Biochemist: The target is a bacterial DUF4829 domain-containing protein, or possibly one domain of it, and the binder is an 87-residue minibinder.

Target: MEKEIQKNLVIDYGTSSIYTKDDMDEAIDVIKKQFSSFEGCELHSLSYTSDDACNNEDNIAWMNELEEANDNKESFTQCISFDSSFRSPKNGGGAWNANEEYTWSWWLARSEGGTWKLMTWGY

Starting binder: DLARLREIRKLAKEIIKKHPDDPEKKEFGKIALAMPPFAIQLRLKGMSVKEIVDYSKKYIEQLSPVKISSENMDEFIKFLKEILKEN

The predicted pose of the binder on its target:
Amino acid sequence: MEKEIQKNLVIDYGTSSIYTKDDMDEAIDVIKKQFSSFEGCELHSLSYTSDDACNNEDNIAWMNELEEANDNKESFTQCISFDSSFRSPKNGGGAWNANEEYTWSWWLARSEGGTWKLMTWGY
Amino acid sequence: DLARLREIRKLAKEIIKKHPDDPEKKEFGKIALAMPPFAIQLRLKGMSVKEIVDYSKKYIEQLSPVKISSENMDEFIKFLKEILKEN
Repeated sequence: MEKEIQKNLVIDYGTSSIYTKDDMDEAIDVIKKQFSSFEGCELHSLSYTSDDACNNEDNIAWMNELEEANDNKESFTQCISFDSSFRSPKNGGGAWNANEEYTWSWWLARSEGGTWKLMTWGY
Repeated sequence: DLARLREIRKLAKEIIKKHPDDPEKKEFGKIALAMPPFAIQLRLKGMSVKEIVDYSKKYIEQLSPVKISSENMDEFIKFLKEILKEN
């Protein structure tokens, strides 16, 4: 796996025996769409965690529990996660501290071969 | 401890089941399902309990689709402190 730089965004794909670069790029696109709602924040990096850290039985169960709590019936079979770094607005806004570097994690799930759904994200 | 996290998730699911028509309690339960792994990770990386609590309050206030009452926020903070304390 390799690193890429996309307009000041560093993407570290790490190493995976489960997910291709295309699988990860699809997940990253979902993350970027959600990140666009963070007005004034600048995304600096996204790093794939690892197969063992994300795609295990406990994390897949956790993703399905989150989905069930939203009264949804979908049953996920795969889980992927990324760590991010981003900068908050110079003057802050909402609950953002002013001009601070944040490190948040992003968790997505799918049925194998399906589309990624963003399940939870946070510090 | 994975066993502790599984027990916490079980309790959160019971809160949601017990209060199906209470949007605030349902959201509290969803937060209790989603946040403990993040908080524990920060604690293991050396962040203080106070810093994690302060960070969690801002996160919830910004991102929760349902306004969480001060009473339920205080209960969540007690819960968070309990899972983050050292043995």

What is the site like?

Structural biologist: The target offers an acidic helix, with Asp58, Glu65 and Glu68, beside aromatic strands bearing Trp104, Trp107 and Trp121 and ending at Tyr123. All structures and binding outcomes here are computed, not measured. The baseline is the best design so far.

Biochemist: The first mutant is L33P with Q62E. Binder Leu33 touches target Trp62, Glu65 and Leu66; binder Gln62 touches target Ala95 and Trp96. Is binding predicted to weaken, as my colleague thinks?

Structural biologist: Yes, greatly, and no reliable complex emerges. Proline may distort the binder's second helix, though Q62E could contribute.

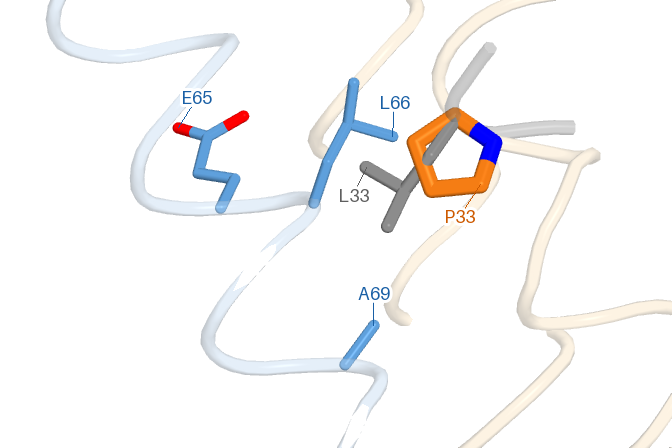
L33P overlaid on the baseline pose near Glu65, Leu66 and Ala69, with the old side chain gray, the new orange and target residues blue. Each close-up shows one of several predicted models, with close polar atoms joined by dashes; only those that persist from model to model count as bonds in the text.

Biochemist: How does binding shift, if at all, with K13E and Q62L? Lys13 forms a salt bridge with target Glu65.

Structural biologist: Predicted binding shifts downward. Leu62 adds contact with target Trp104, but Glu13 sits near target Glu65 and Glu68, where repulsion probably costs more.

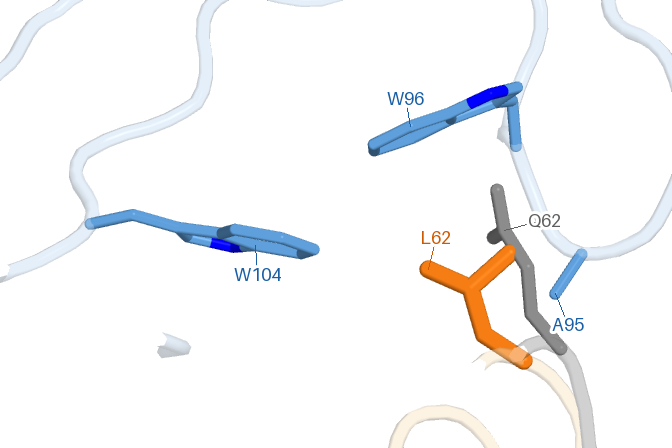
Q62L with target Ala95, Trp96 and Trp104.

Biochemist: Describe the effect of K13R with K30A. Lys13 pairs with target Glu65; Lys30 rests on target Ala69 and hydrogen-bonds to Asn70.

Structural biologist: Predicted affinity falls sharply, leaving the binder's placement uncertain. Arginine preserves the charge, so I suspect alanine, which loses both charge and reach.

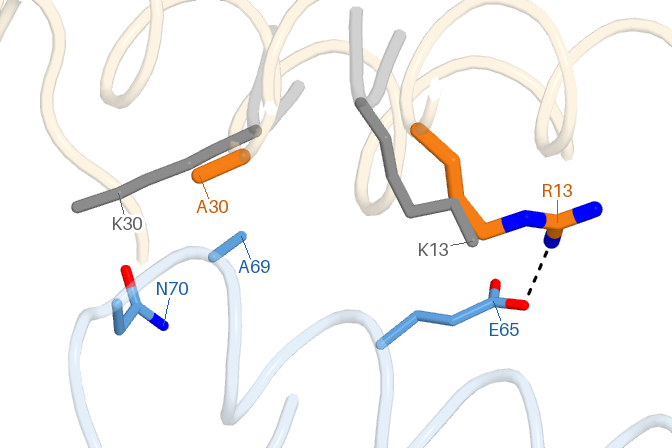
K30A and K13R with target Glu65, Ala69 and Asn70.

Biochemist: Take R6H with A34L. Arg6 pairs with target Asp58, and Ala34 grazes target Trp62, Leu66 and Thr120. Is this one weaker?

Structural biologist: Far weaker in the prediction, without a dependable pose. Histidine is mostly uncharged, and leucine may crowd the target helix.

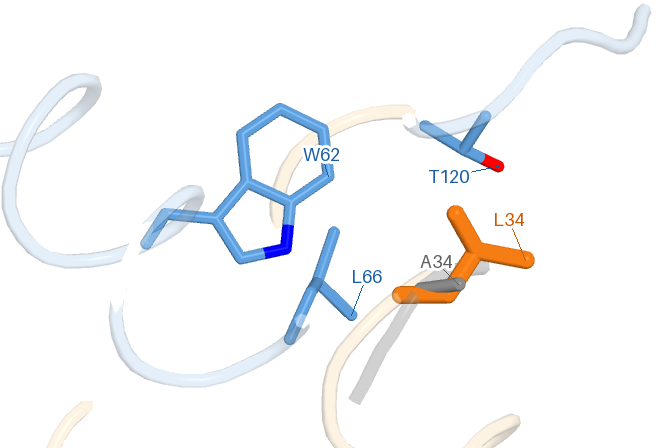
A34L with target Trp62, Leu66 and Thr120.

Biochemist: Does binding move with F38Y and L42F? Phe38 lies against target Ser105, Trp107 and Thr120 through Tyr123; Leu42 also meets Tyr123.

Structural biologist: Predicted binding drops steeply. Phe42 keeps Tyr123, but Tyr38 retains only Thr120 and Trp121, and the binder's third helix loses aromatic contacts. The extra bulk may fit poorly.

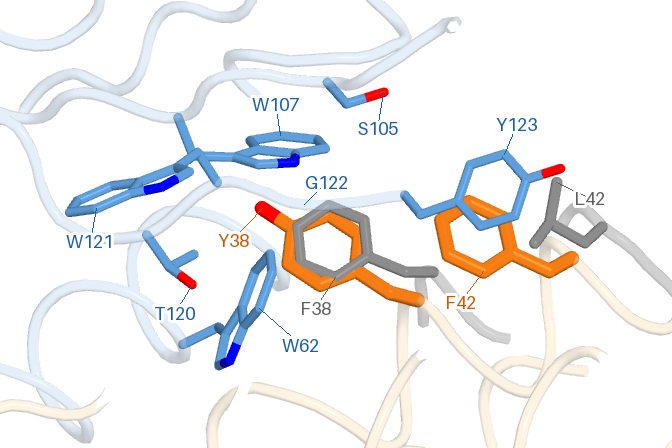
F38Y and L42F with target Trp107, Thr120, Trp121 and Tyr123.

Biochemist: Describe K13R with Y59Q. Lys13 pairs with target Glu65; Tyr59 touches target Trp104 and Gly122 and hydrogen-bonds to Trp121's backbone.

Structural biologist: Predicted affinity rises, making this the baseline. Arg13 bridges both Glu65 and Glu68, while Gln59 only brushes target Ala95 and Trp104. Arginine's broad charged tip plausibly helps, but the substitutions cannot be separated.

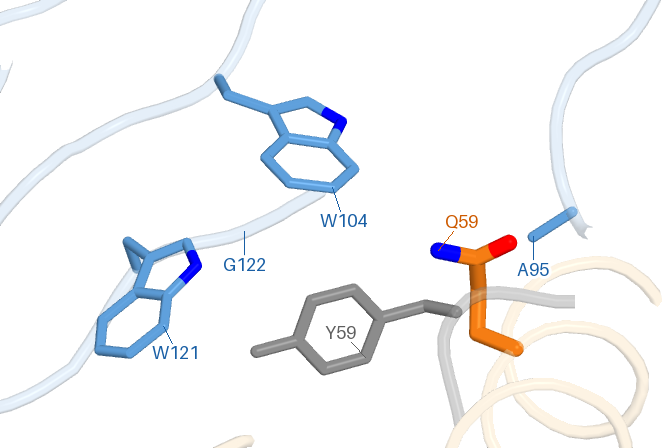
Y59Q with target Ala95, Trp104, Trp121 and Gly122.

Biochemist: Next come R9H and K30Y. Arg9 pairs with target Asp58 and Glu65 and touches Trp62; Lys30 meets target Ala69 and Asn70. Would binding suffer?

Structural biologist: Severely, by prediction, and no trustworthy pose remains. Both substitutions remove positive charge facing an acidic helix, a likely cause.

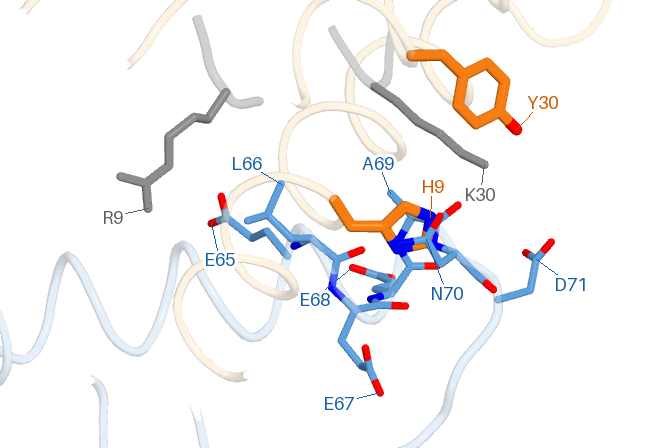
R9H and K30Y overlaid on the baseline pose along target Glu65 through Asp71.

Biochemist: How does binding shift with K30R and F38L? Lys30 hydrogen-bonds to target Asn70, and Phe38 spreads across the target's strands.

Structural biologist: Upward in the prediction, so both join the baseline. Arg30 hydrogen-bonds to target Ala69's backbone, and Leu38 touches Trp107, Trp121 and Tyr123. Binder Ala39 and Ile52 now reach Tyr123, and binder Lys45 pairs with target Asp83. The smaller leucine may let its neighbors settle closer.

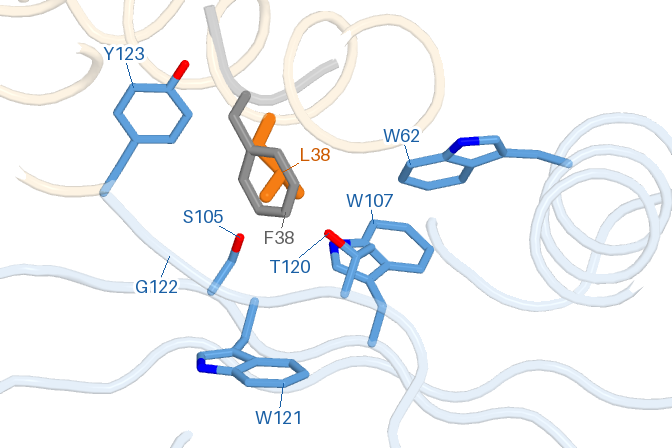
F38L with target Trp107, Trp121 and Tyr123.

Biochemist: Describe P37N with L38F. Pro37 rests on target Trp62, and Leu38 on target Trp107, Trp121 and Tyr123.

Structural biologist: Predicted affinity falls. Asn37 keeps Trp62 and Phe38 touches more residues, but binder Ala39 and Lys45 lose their partners. The ring may hold them away.

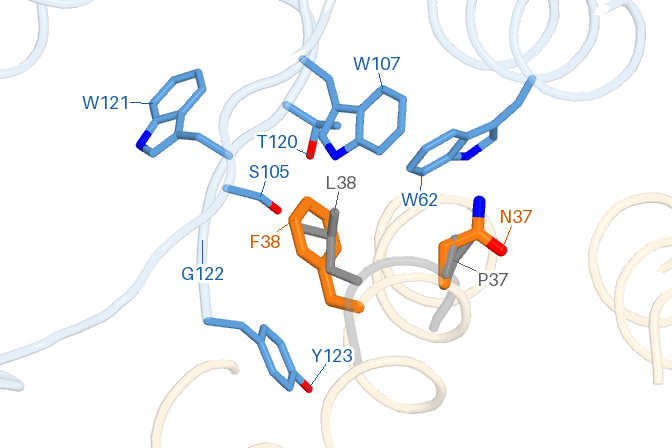
L38F and P37N with target Trp62, Trp107, Trp121 and Tyr123.

Biochemist: Consider Q41N with Y55K. Gln41 has no lasting partner; Tyr55 hydrogen-bonds to target Glu100 and touches Tyr102 and Tyr123. Is this weaker, as my colleague thinks?

Structural biologist: No, predicted binding is comparable, and the baseline stays. Asn41 remains free. Lys55 keeps Tyr102 and forms a salt bridge with Glu100, perhaps offsetting the lost Tyr123 contact.

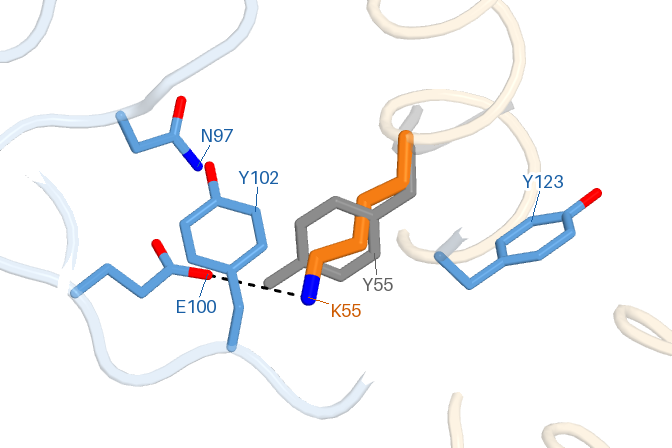
Y55K with target Glu100, Tyr102 and Tyr123.

Biochemist: Does binding shift with I16V and L38F? Ile16 touches target Ala69, and Leu38 sits among the target's aromatic rings.

Structural biologist: Predicted binding declines. Val16 keeps Ala69, but binder Ala39, Lys45 and Ile52 lose their contacts. Phenylalanine has now accompanied such losses twice, which suggests leucine fits better.

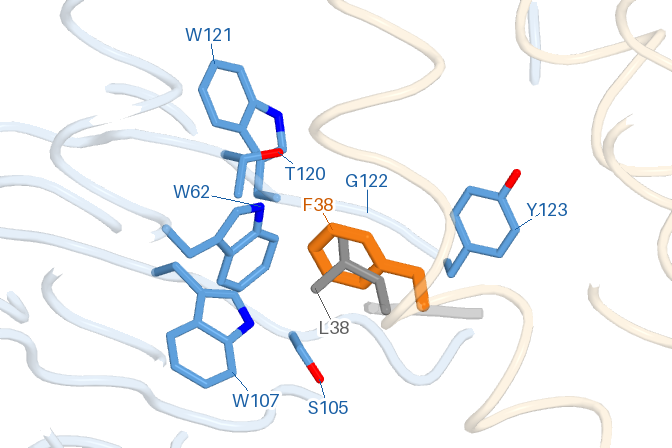
L38F with target Trp107, Trp121 and Tyr123.

Biochemist: Describe P20K with R30K. Pro20 lies in a loop without steady target contact; Arg30 bonds to target Ala69's backbone.

Structural biologist: Predicted affinity holds steady, and neither is adopted. Lys20 finds no partner, while Lys30 touches Ala69 and hydrogen-bonds to target Asn70. Either positive residue seems to serve, pointing to F38L for the earlier gain.

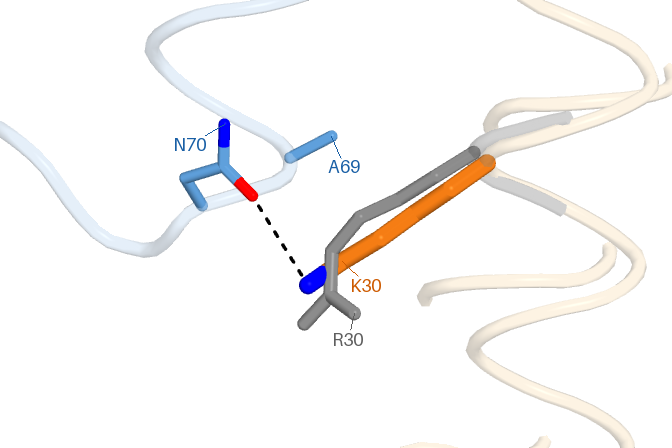
R30K with target Ala69 and Asn70.

Biochemist: Now R30Q with I52V. Arg30 holds target Ala69, and Ile52 leans on target Tyr123. Stronger, weaker or comparable?

Structural biologist: Much weaker, the prediction says. Gln30 hydrogen-bonds to target Asn70 but lacks charge, and the shorter Val52 scarcely reaches Tyr123. Either could matter.

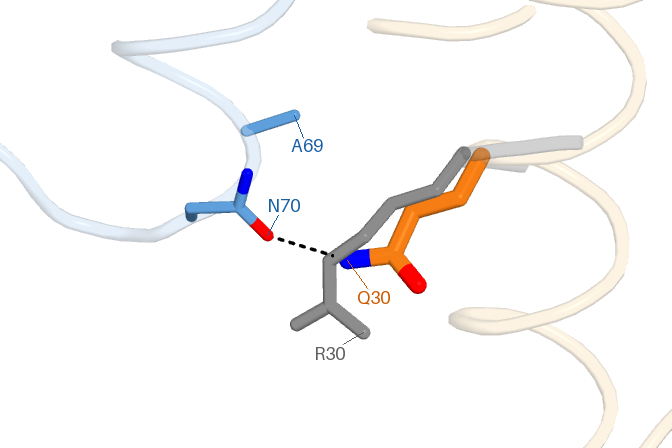
R30Q with target Ala69 and Asn70.

Biochemist: Where does binding go with R9E and A34G? Arg9 touches target Trp62 and pairs with Glu65; Ala34's backbone hydrogen-bonds to target Thr120.

Structural biologist: Far downward in the prediction, with no credible pose. Glu9 would probably repel Glu65, and glycine may loosen the binder's helix.

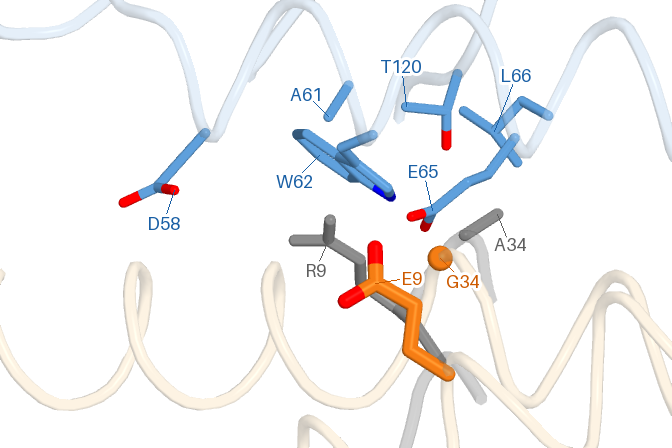
R9E and A34G overlaid on the baseline pose near target Asp58, Trp62, Glu65 and Thr120.

Biochemist: Describe R30F with A34Q, where the backbone of target Ala69 bonds to Arg30, and target Thr120 to Ala34.

Structural biologist: Predicted affinity falls. Phe30 lies on Ala69 and Asn70, and Gln34 touches Leu66 and bonds to Thr120. However, salt bridges to target Glu68 and Asp71 disappear, and the added packing apparently cannot compensate.

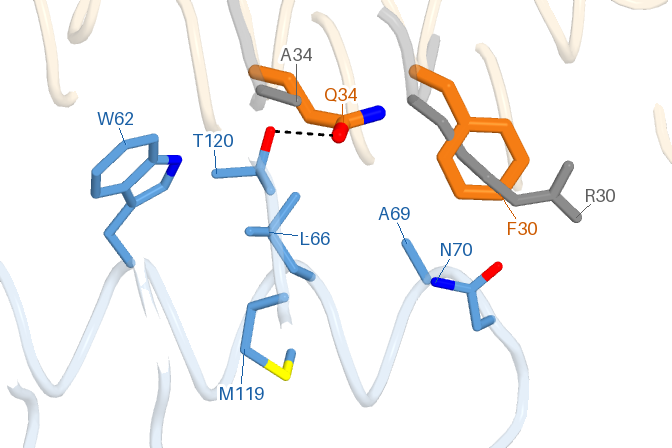
A34Q and R30F with target Leu66, Ala69, Asn70 and Thr120.

Biochemist: Take R6Y with R30E. Arg6 pairs with target Asp58, and Arg30 bonds to target Ala69. Is binding any weaker?

Structural biologist: Yes, predicted binding is far poorer. Tyr6 has no stable partner, Glu30 hardly reaches target Asn70, and binder Lys26 loses target Asp71. A less positive face probably suits this acidic surface badly.

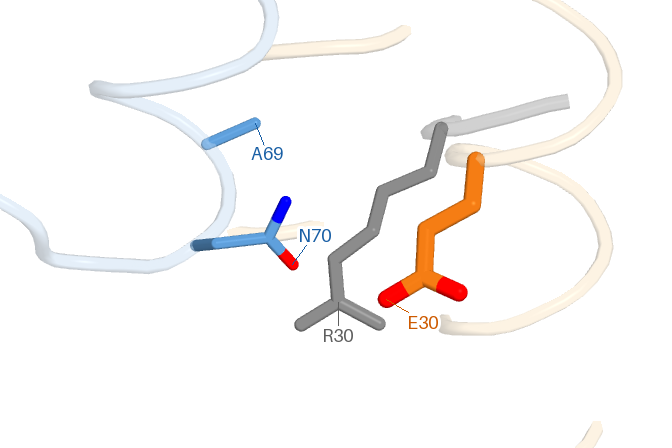
R30E with target Ala69 and Asn70.

Biochemist: Which design is best overall?

Structural biologist: The one carrying K13R, K30R, F38L and Y59Q. It is predicted to bind far better than the start, with a confidently modelled interface.

Final binder: DLARLREIRKLAREIIKKHPDDPEKKEFGRIALAMPPLAIQLRLKGMSVKEIVDYSKKQIEQLSPVKISSENMDEFIKFLKEILKEN

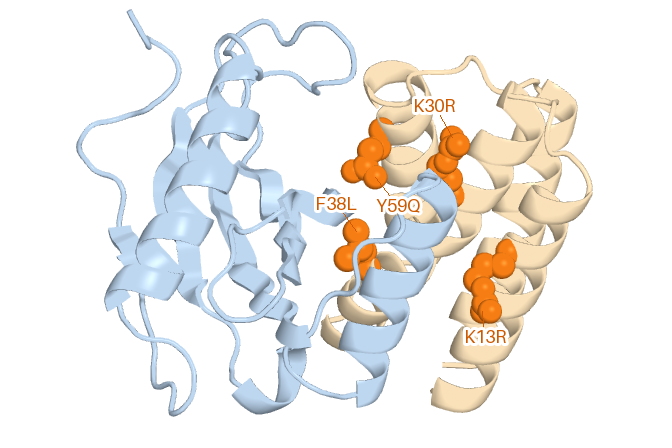
The final complex, with the target pale blue, the binder pale orange and substituted side chains as orange spheres.

Biochemist: What does this target want from a binder?

Structural biologist: The predictions favor positive side chains along its acidic helix: binder Arg6 for Asp58, Arg9 for Glu65, Arg13 for Glu65 and Glu68, Lys26 for Asp71, and arginine or lysine at 30 beside Ala69. Between helix and strands, they favor keeping binder Leu33 and the small Ala34.

On the aromatic strands, they favor leucine at binder position 38, with Met35, Ala39, Leu42 and Ile52 gathered around target Tyr123. Position 55 accepts tyrosine or lysine, and 59 need not be aromatic.

They disfavor acids facing the target helix, loss of charge at binder positions 6, 9 or 30, rings at 38, and proline at 33 or glycine at 34. Because substitutions came in pairs, each individual preference remains an inference.